# Substitutions in a minibinder against protease synthase and sporulation protein PAI 2

The target is protease synthase and sporulation protein PAI 2.

Target sequence: MRQNPSFAMSDVGEIRRLIEQNPWVTIVSSTENGLVASHYAVLLDADRDDLTIVGHVGKPDDLVHGLGERELLVVVQGPHGYISPGWYGDVQSVPTWNFVSAHLSGVPELLTPEENLQVLERLVARFEGGLPQPRLMWEPPNDPEYVRRLERGTVGFRLTPTKVVAKRKLSQNKPDETVETVITELEAGESPYADPRLPAEMRRDLETRKAAR

Starting binder sequence: VNRRRFIQNLSQYHDNFMELPEKDFDEVLALLGEDPGDPATRERILEVLRKHFSPEIIEEIAS

Here is the predicted structure of the unmutated complex.
């Protein structure tokens, strides 16, 4: 029996949840002239239950990345924060960072204009759906020519990753009562170094592990 | 300005590009489709953009 649990995250459902909850990603390409990075929103592909994602870039950023011709790294960064040794009491300990993240790599395929319109429509619906007064892409004051202009100004892509690296470090190697103390310290909100969602992520993980025991 | 820097600089102004009048928007899209490796193509893009972008933005794109 291992004394410390693995930080590797291999459950497809958990990685899908991470992507869905953290849609503002970093995309990275290695070019002849060095690394380039940009930030965009992505979605899980509507027709798949794997780690295939869809998104778009604004022109001419597709040329910067060589989109469709080069391997793309997509970095999904979930909740993260600094964990003070002072929250463990009078025991010997070292500082660390808790985090959840995934790296999705592969060569994306470029979408047709019609496919890109569907992705744009899904993106708008996804983020407007969390607002009290949603404003959908085809609704007034947007006329159809304006919507099609948005499509022409972008390039859609689909990435089925050929390499996935995902990790969670949520104090799961510590006793349950230690994890609960860390959660309580983070919930107090006094640390300037933690995503406000981190304690809820740690609590969810703790409850899942307890239920599985 | 070389192709790489031109494209990288222009990409930072995507929102400004999306606000161009339709004729000029379509012209810039067509010129980007010709692959801006040709300095003459980049200069034609800049000529269109100068009608709408501030001189400071044009200078950055061309740098």

Nothing here is measured experimentally: structures and binding effects alike are computational predictions.

## R to I at position 4, I to W at position 7

Problem: Is this pair of substitutions in the binder's first helix neutral as far as binding goes?

Solution: No, it is predicted to be beneficial, and the variant replaces the starting design as the reference. I4 keeps the arginine's contact with target N33 and adds E32. W7 still rests on target P60 and L63 but leaves V64. Nearby, binder N2 gains a hydrogen bond to target N33, and binder R3 forms a salt bridge with target E32 while approaching the like-charged R70. Neither substitution can be credited alone.

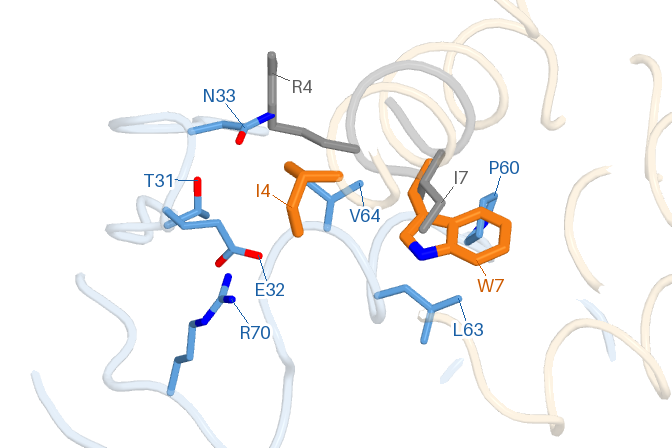
R to I at position 4 and I to W at position 7 near target E32, N33, P60 and L63, with old side chains gray, new ones orange and target residues blue. The close-ups each come from a single predicted structure, whose polar contacts are dashed; the text counts only contacts that most of the models share.

## F to R at position 17

Problem: Is complex formation favoured or disfavoured by this first-helix substitution?

Solution: Strongly disfavoured, the prediction says. F17 only grazes target K59, R149 and G153, yet with arginine the binder cannot be placed reliably. Positive charge may be unwelcome near K59 and R149, or the phenylalanine may support the binder's own fold.

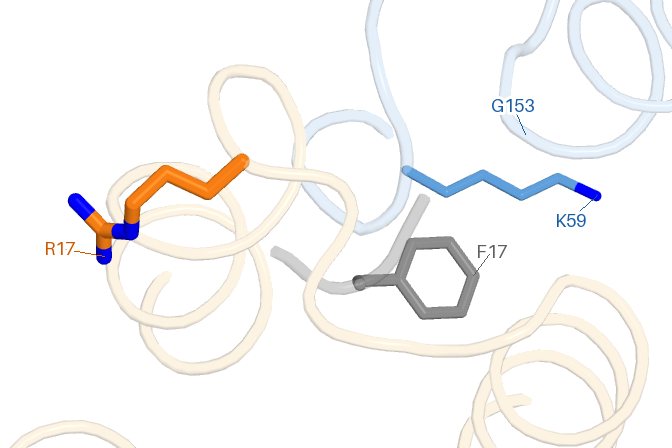
F to R at position 17, laid onto the reference pose beside target K59 and G153.

## W to L at position 7

Problem: Which direction does affinity move with W to L at position 7?

Solution: Upward in the prediction, making this variant the reference. Leucine covers target P60 and L63 as tryptophan does, while binder L32 now reaches target L63 and binder F25 regains target G153. The smaller hydrophobic side chain may let the second helix settle closer.

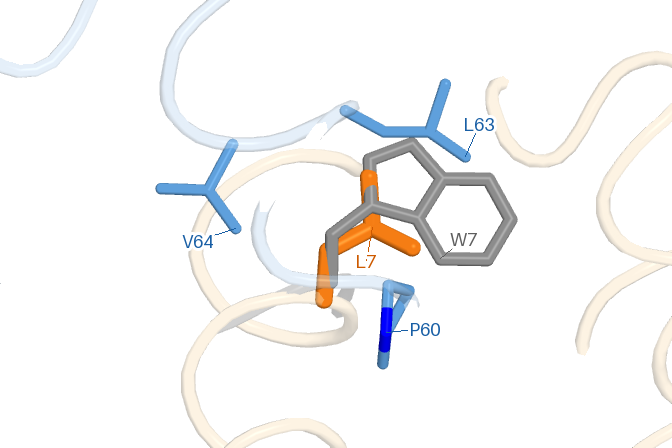
W to L at position 7, beside target P60, L63 and V64.

## L to P at position 7, F to L at position 17

Problem: How should this variant rank against the reference in binding the target?

Solution: Below the reference in predicted binding. P7 still meets target P60 and L63, and position 17 remains peripheral, but binder M18 stops packing against target R149. Proline may distort the first helix, though its effect cannot be separated from losing the aromatic ring.

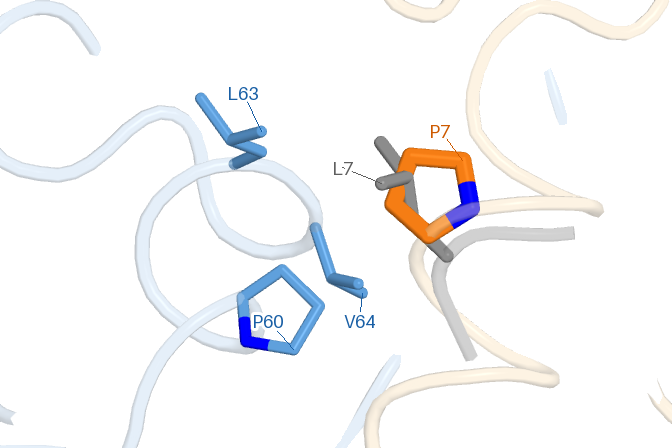
L to P at position 7, beside target P60, L63 and V64.

## H to N at position 14

Problem: Is H to N at position 14, in the first helix, worth making?

Solution: Probably not; binding is predicted to fall sharply. Asparagine preserves the hydrogen bond to the backbone of target K59 but loses histidine's packing against G58. Contacts of binder S11 with target P60 and binder M18 with target R149 also loosen. The ring's bulk seems to supply something the hydrogen bond alone cannot.

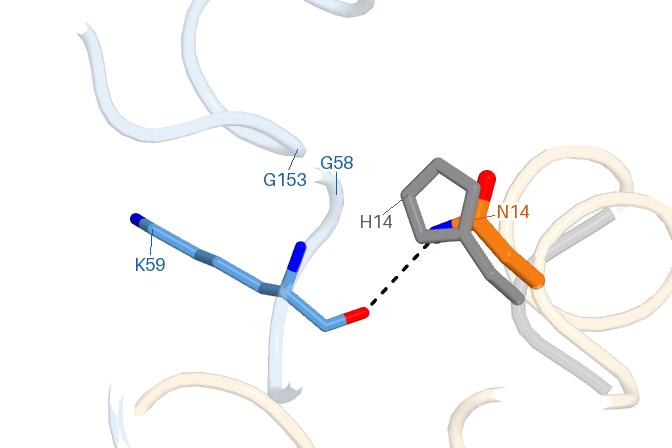
H to N at position 14, beside target G58, K59 and G153.

## S to I at position 11

Problem: Does this first-helix variant bind less well than the reference?

Solution: Yes, it is predicted to bind less well. Isoleucine retains serine's contacts with target P60 and D61 and adds G58, but binder L29 loses target K59. A branched, nonpolar side chain may fit poorly beside the acidic D61.

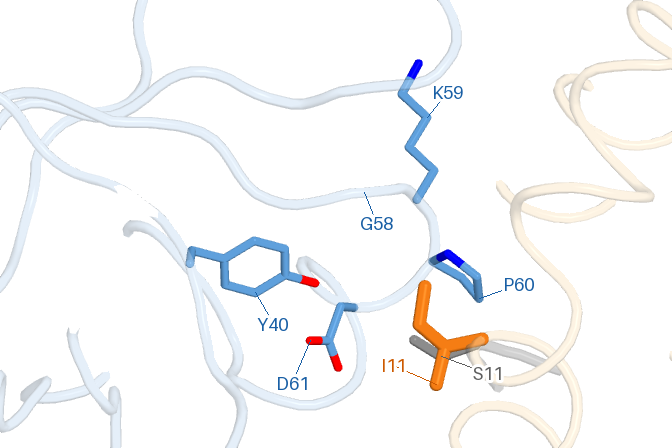
S to I at position 11, beside target G58, P60 and D61.

## R to L at position 5, F to Q at position 17

Problem: Do these first-helix substitutions favour or disfavour complex formation?

Solution: They are predicted to disfavour it heavily. In the reference, R5 merely brushes target N33, as F17 does target K59 and R149, yet the variant has no dependable placement. Position 17 may need to be hydrophobic, since the leucine variant suffers less than those with arginine or glutamine, but position 5 could also contribute.

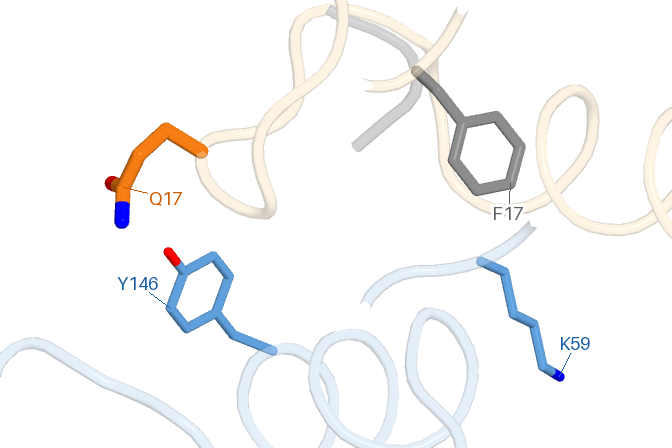
F to Q at position 17, laid onto the reference pose near target K59 and Y146.

## E to K at position 19, P to M at position 36

Problem: Which way does affinity move with these substitutions?

Solution: Computed affinity moves upward, and both are carried into the new reference. Before and after, position 19 in the first helix only skims target R149, and position 36 in a loop only skims target L63. Binder I4 gains target T31, while binder F25 loses target G153. These contacts do not explain the improvement.

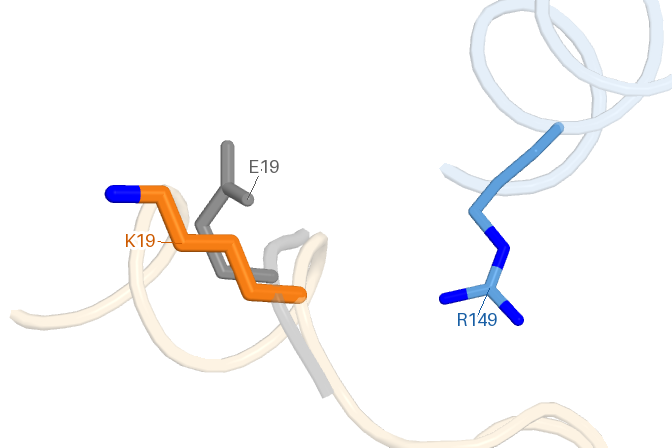
E to K at position 19, near target R149.

## L to P at position 20, F to Y at position 25

Problem: Where should this variant rank relative to the reference?

Solution: Far below it in predicted binding. In the reference, the backbone of loop residue L20 hydrogen-bonds to target R149, and F25 in the second helix lies against target R149 and R152. The variant's position on the target is uncertain. Proline may reshape the loop, or tyrosine's hydroxyl may be hard to accommodate.

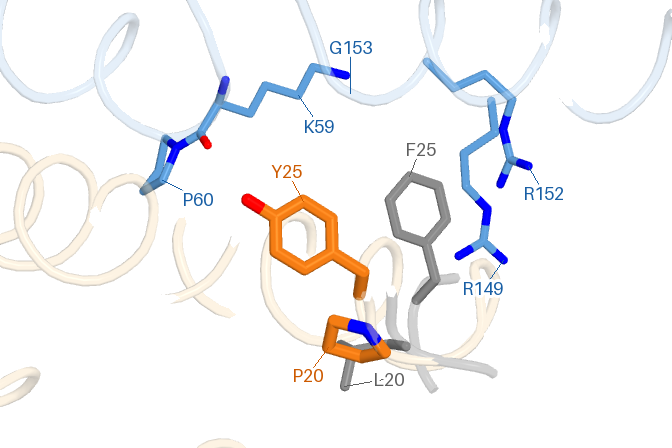
L to P at position 20 and F to Y at position 25, laid onto the reference pose near target R149 and R152.

## N to F at position 2, I to L at position 4

Problem: Are these substitutions near the binder's N-terminus worth it?

Solution: Probably not; weaker binding is expected. At loop position 2, phenylalanine gives up the hydrogen bond to target N33 and finds no lasting partner. L4 keeps target T31, E32 and N33 and adds V64, and binder R3 no longer lies near target R70. The lost hydrogen bond may outweigh these apparent gains, but neither substitution is tested alone.

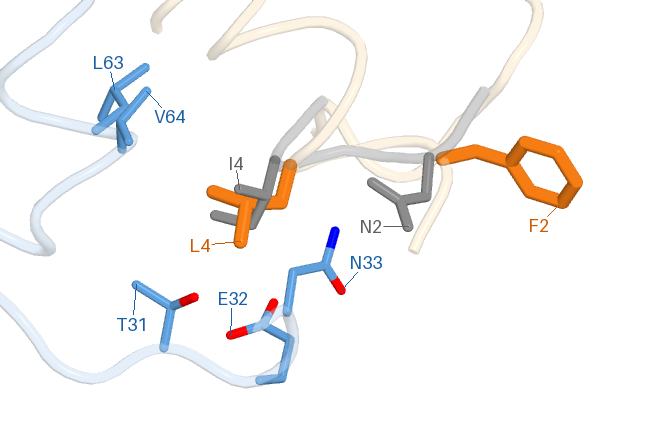
N to F at position 2 and I to L at position 4, near target T31, E32, N33 and V64.

## R to Y at position 3, L to Y at position 29

Problem: Does this variant bind the target less well than the reference?

Solution: Yes, far less well in the prediction. Y3 forfeits the salt bridge with target E32 and hardly reaches L63. In the second helix, Y29 keeps target K59, adds L63 and hydrogen-bonds to D62. Binder L7 and F17 gain contacts too, but binder M18 loses target L150 and binder F25 loses target R152. The new contacts apparently cannot make up for those lost.

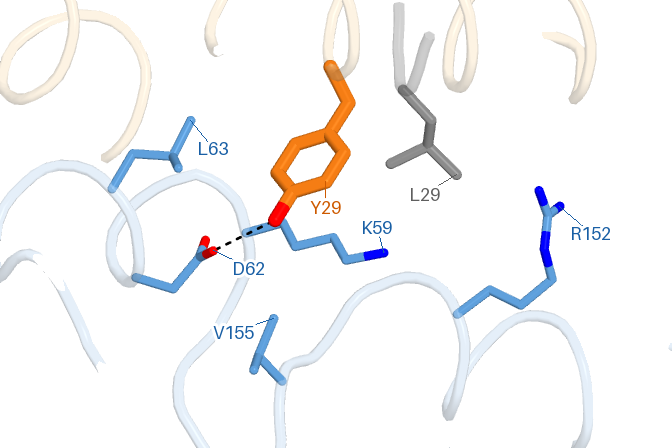
L to Y at position 29, beside target K59, D62 and L63.

## S to N at position 11, D to Y at position 26

Problem: Is this combination neutral for binding?

Solution: No, it is predicted to be detrimental. N11 touches target P60 and D61 as serine does. In the second helix, Y26 trades a salt bridge with target R152 for packing, and binder E22 also loses its bridge to that arginine. Lost charge pairing is a plausible cause, although position 11 may share the blame.

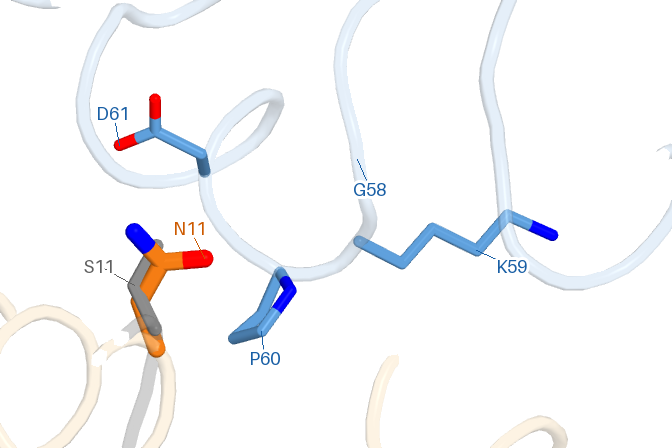
S to N at position 11, beside target P60 and D61.

## H to Y at position 14

Problem: Is complex formation favoured or disfavoured by H to Y at position 14?

Solution: Neither; predicted binding is about the same, and the reference keeps histidine. Tyrosine lies against target G58, K59 and G153, and its hydrogen bond goes to the backbone of G153 instead of K59. Set beside the asparagine variant, this suggests that the position suits a ring that both packs and hydrogen-bonds.

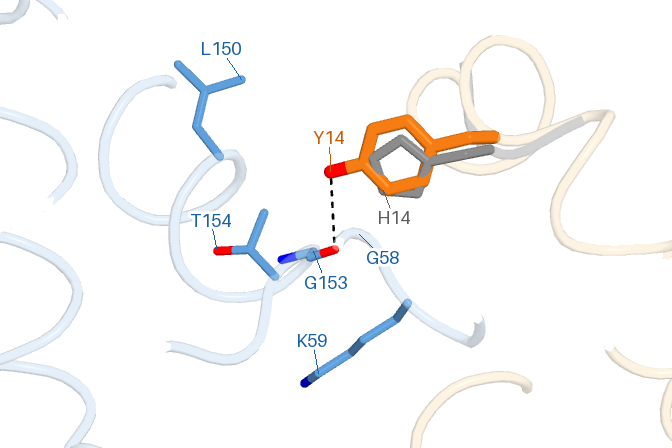
H to Y at position 14, beside target G58, K59 and G153.

## R to L at position 3

Problem: In which direction does this first-helix substitution move affinity?

Solution: Downward, as modelled. Leucine makes no stable target contact, so the salt bridge with target E32 disappears, and binder I4 slips off target T31. That bridge seems worth more than relief from the like charge of target R70.

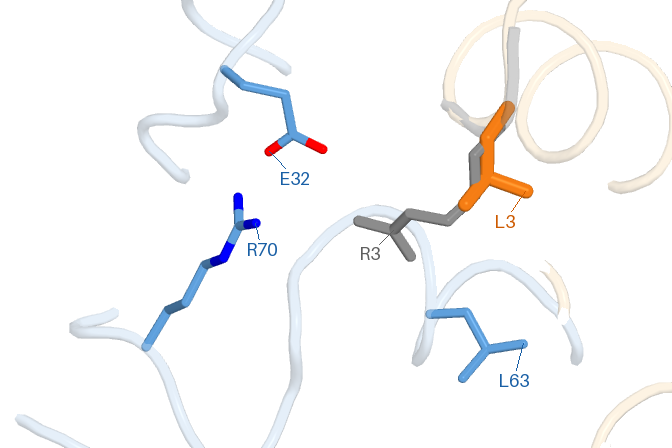
R to L at position 3, near target E32, L63 and R70.

## I to V at position 4, L to E at position 10

Problem: How should this first-helix variant be ranked against the reference?

Solution: Far below the reference in predicted binding. In the reference, I4 sits against target T31, E32 and N33, and L10 against target P60; the variant yields no trustworthy bound arrangement. Glutamate would put a charge against a nonpolar proline ring, and valine has less reach, so either could contribute.

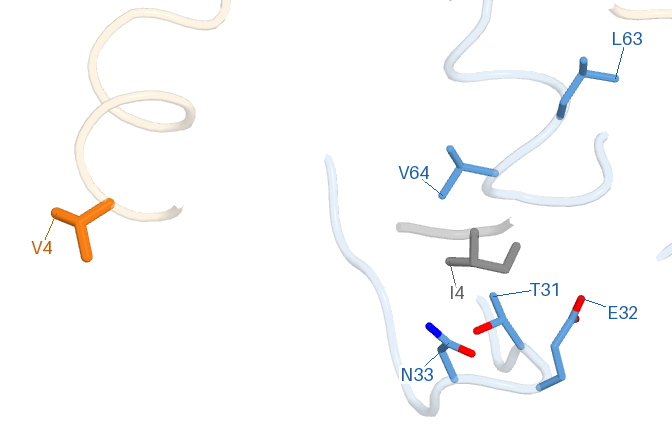
I to V at position 4, laid onto the reference pose beside target T31, E32 and N33.

## What the target wants from a binder

The best design carries R to I at position 4, I to L at position 7, E to K at position 19 and P to M at position 36. Its predicted binding ranks far above the start, with a confidently modelled interface.

Final sequence: VNRIRFLQNLSQYHDNFMKLPEKDFDEVLALLGEDMGDPATRERILEVLRKHFSPEIIEEIAS

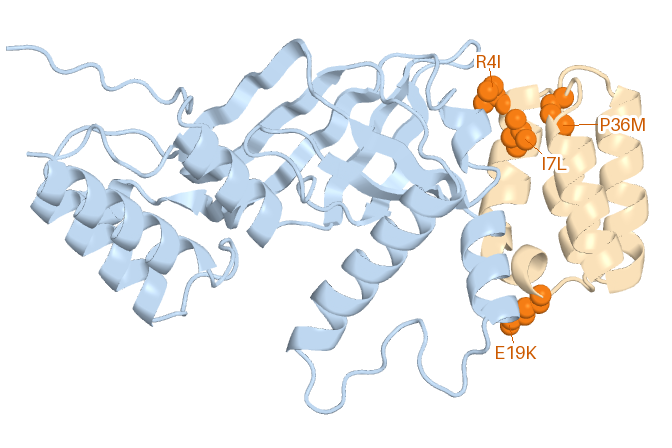
The final complex, with the target pale blue, the binder pale orange and side chains that differ from the start as orange spheres.

The predictions favour nonpolar cover for target P60 and L63, supplied by binder L7, L10 and L32, with leucine preferred to tryptophan at position 7. Alongside, they favour a small serine at position 11 and a hydrogen-bonding ring, histidine or tyrosine, at position 14.

At the target's T31 to N33 loop, the favoured binder offers a hydrogen bond from N2, positive charge from R3 and packing from I4. At target R149 and R152, it offers acidic E22 and D26 and hydrophobic M18 and F25, with backbone hydrogen bonds from M18 and L20 to R149.

The predictions argue against a charged or polar residue at binder position 17, despite its slight contact, and against giving up salt bridges for extra packing. Proline at position 7 or 20, glutamate at 10 and tyrosine at 25 or 29 also look risky, though each appears only together with another substitution.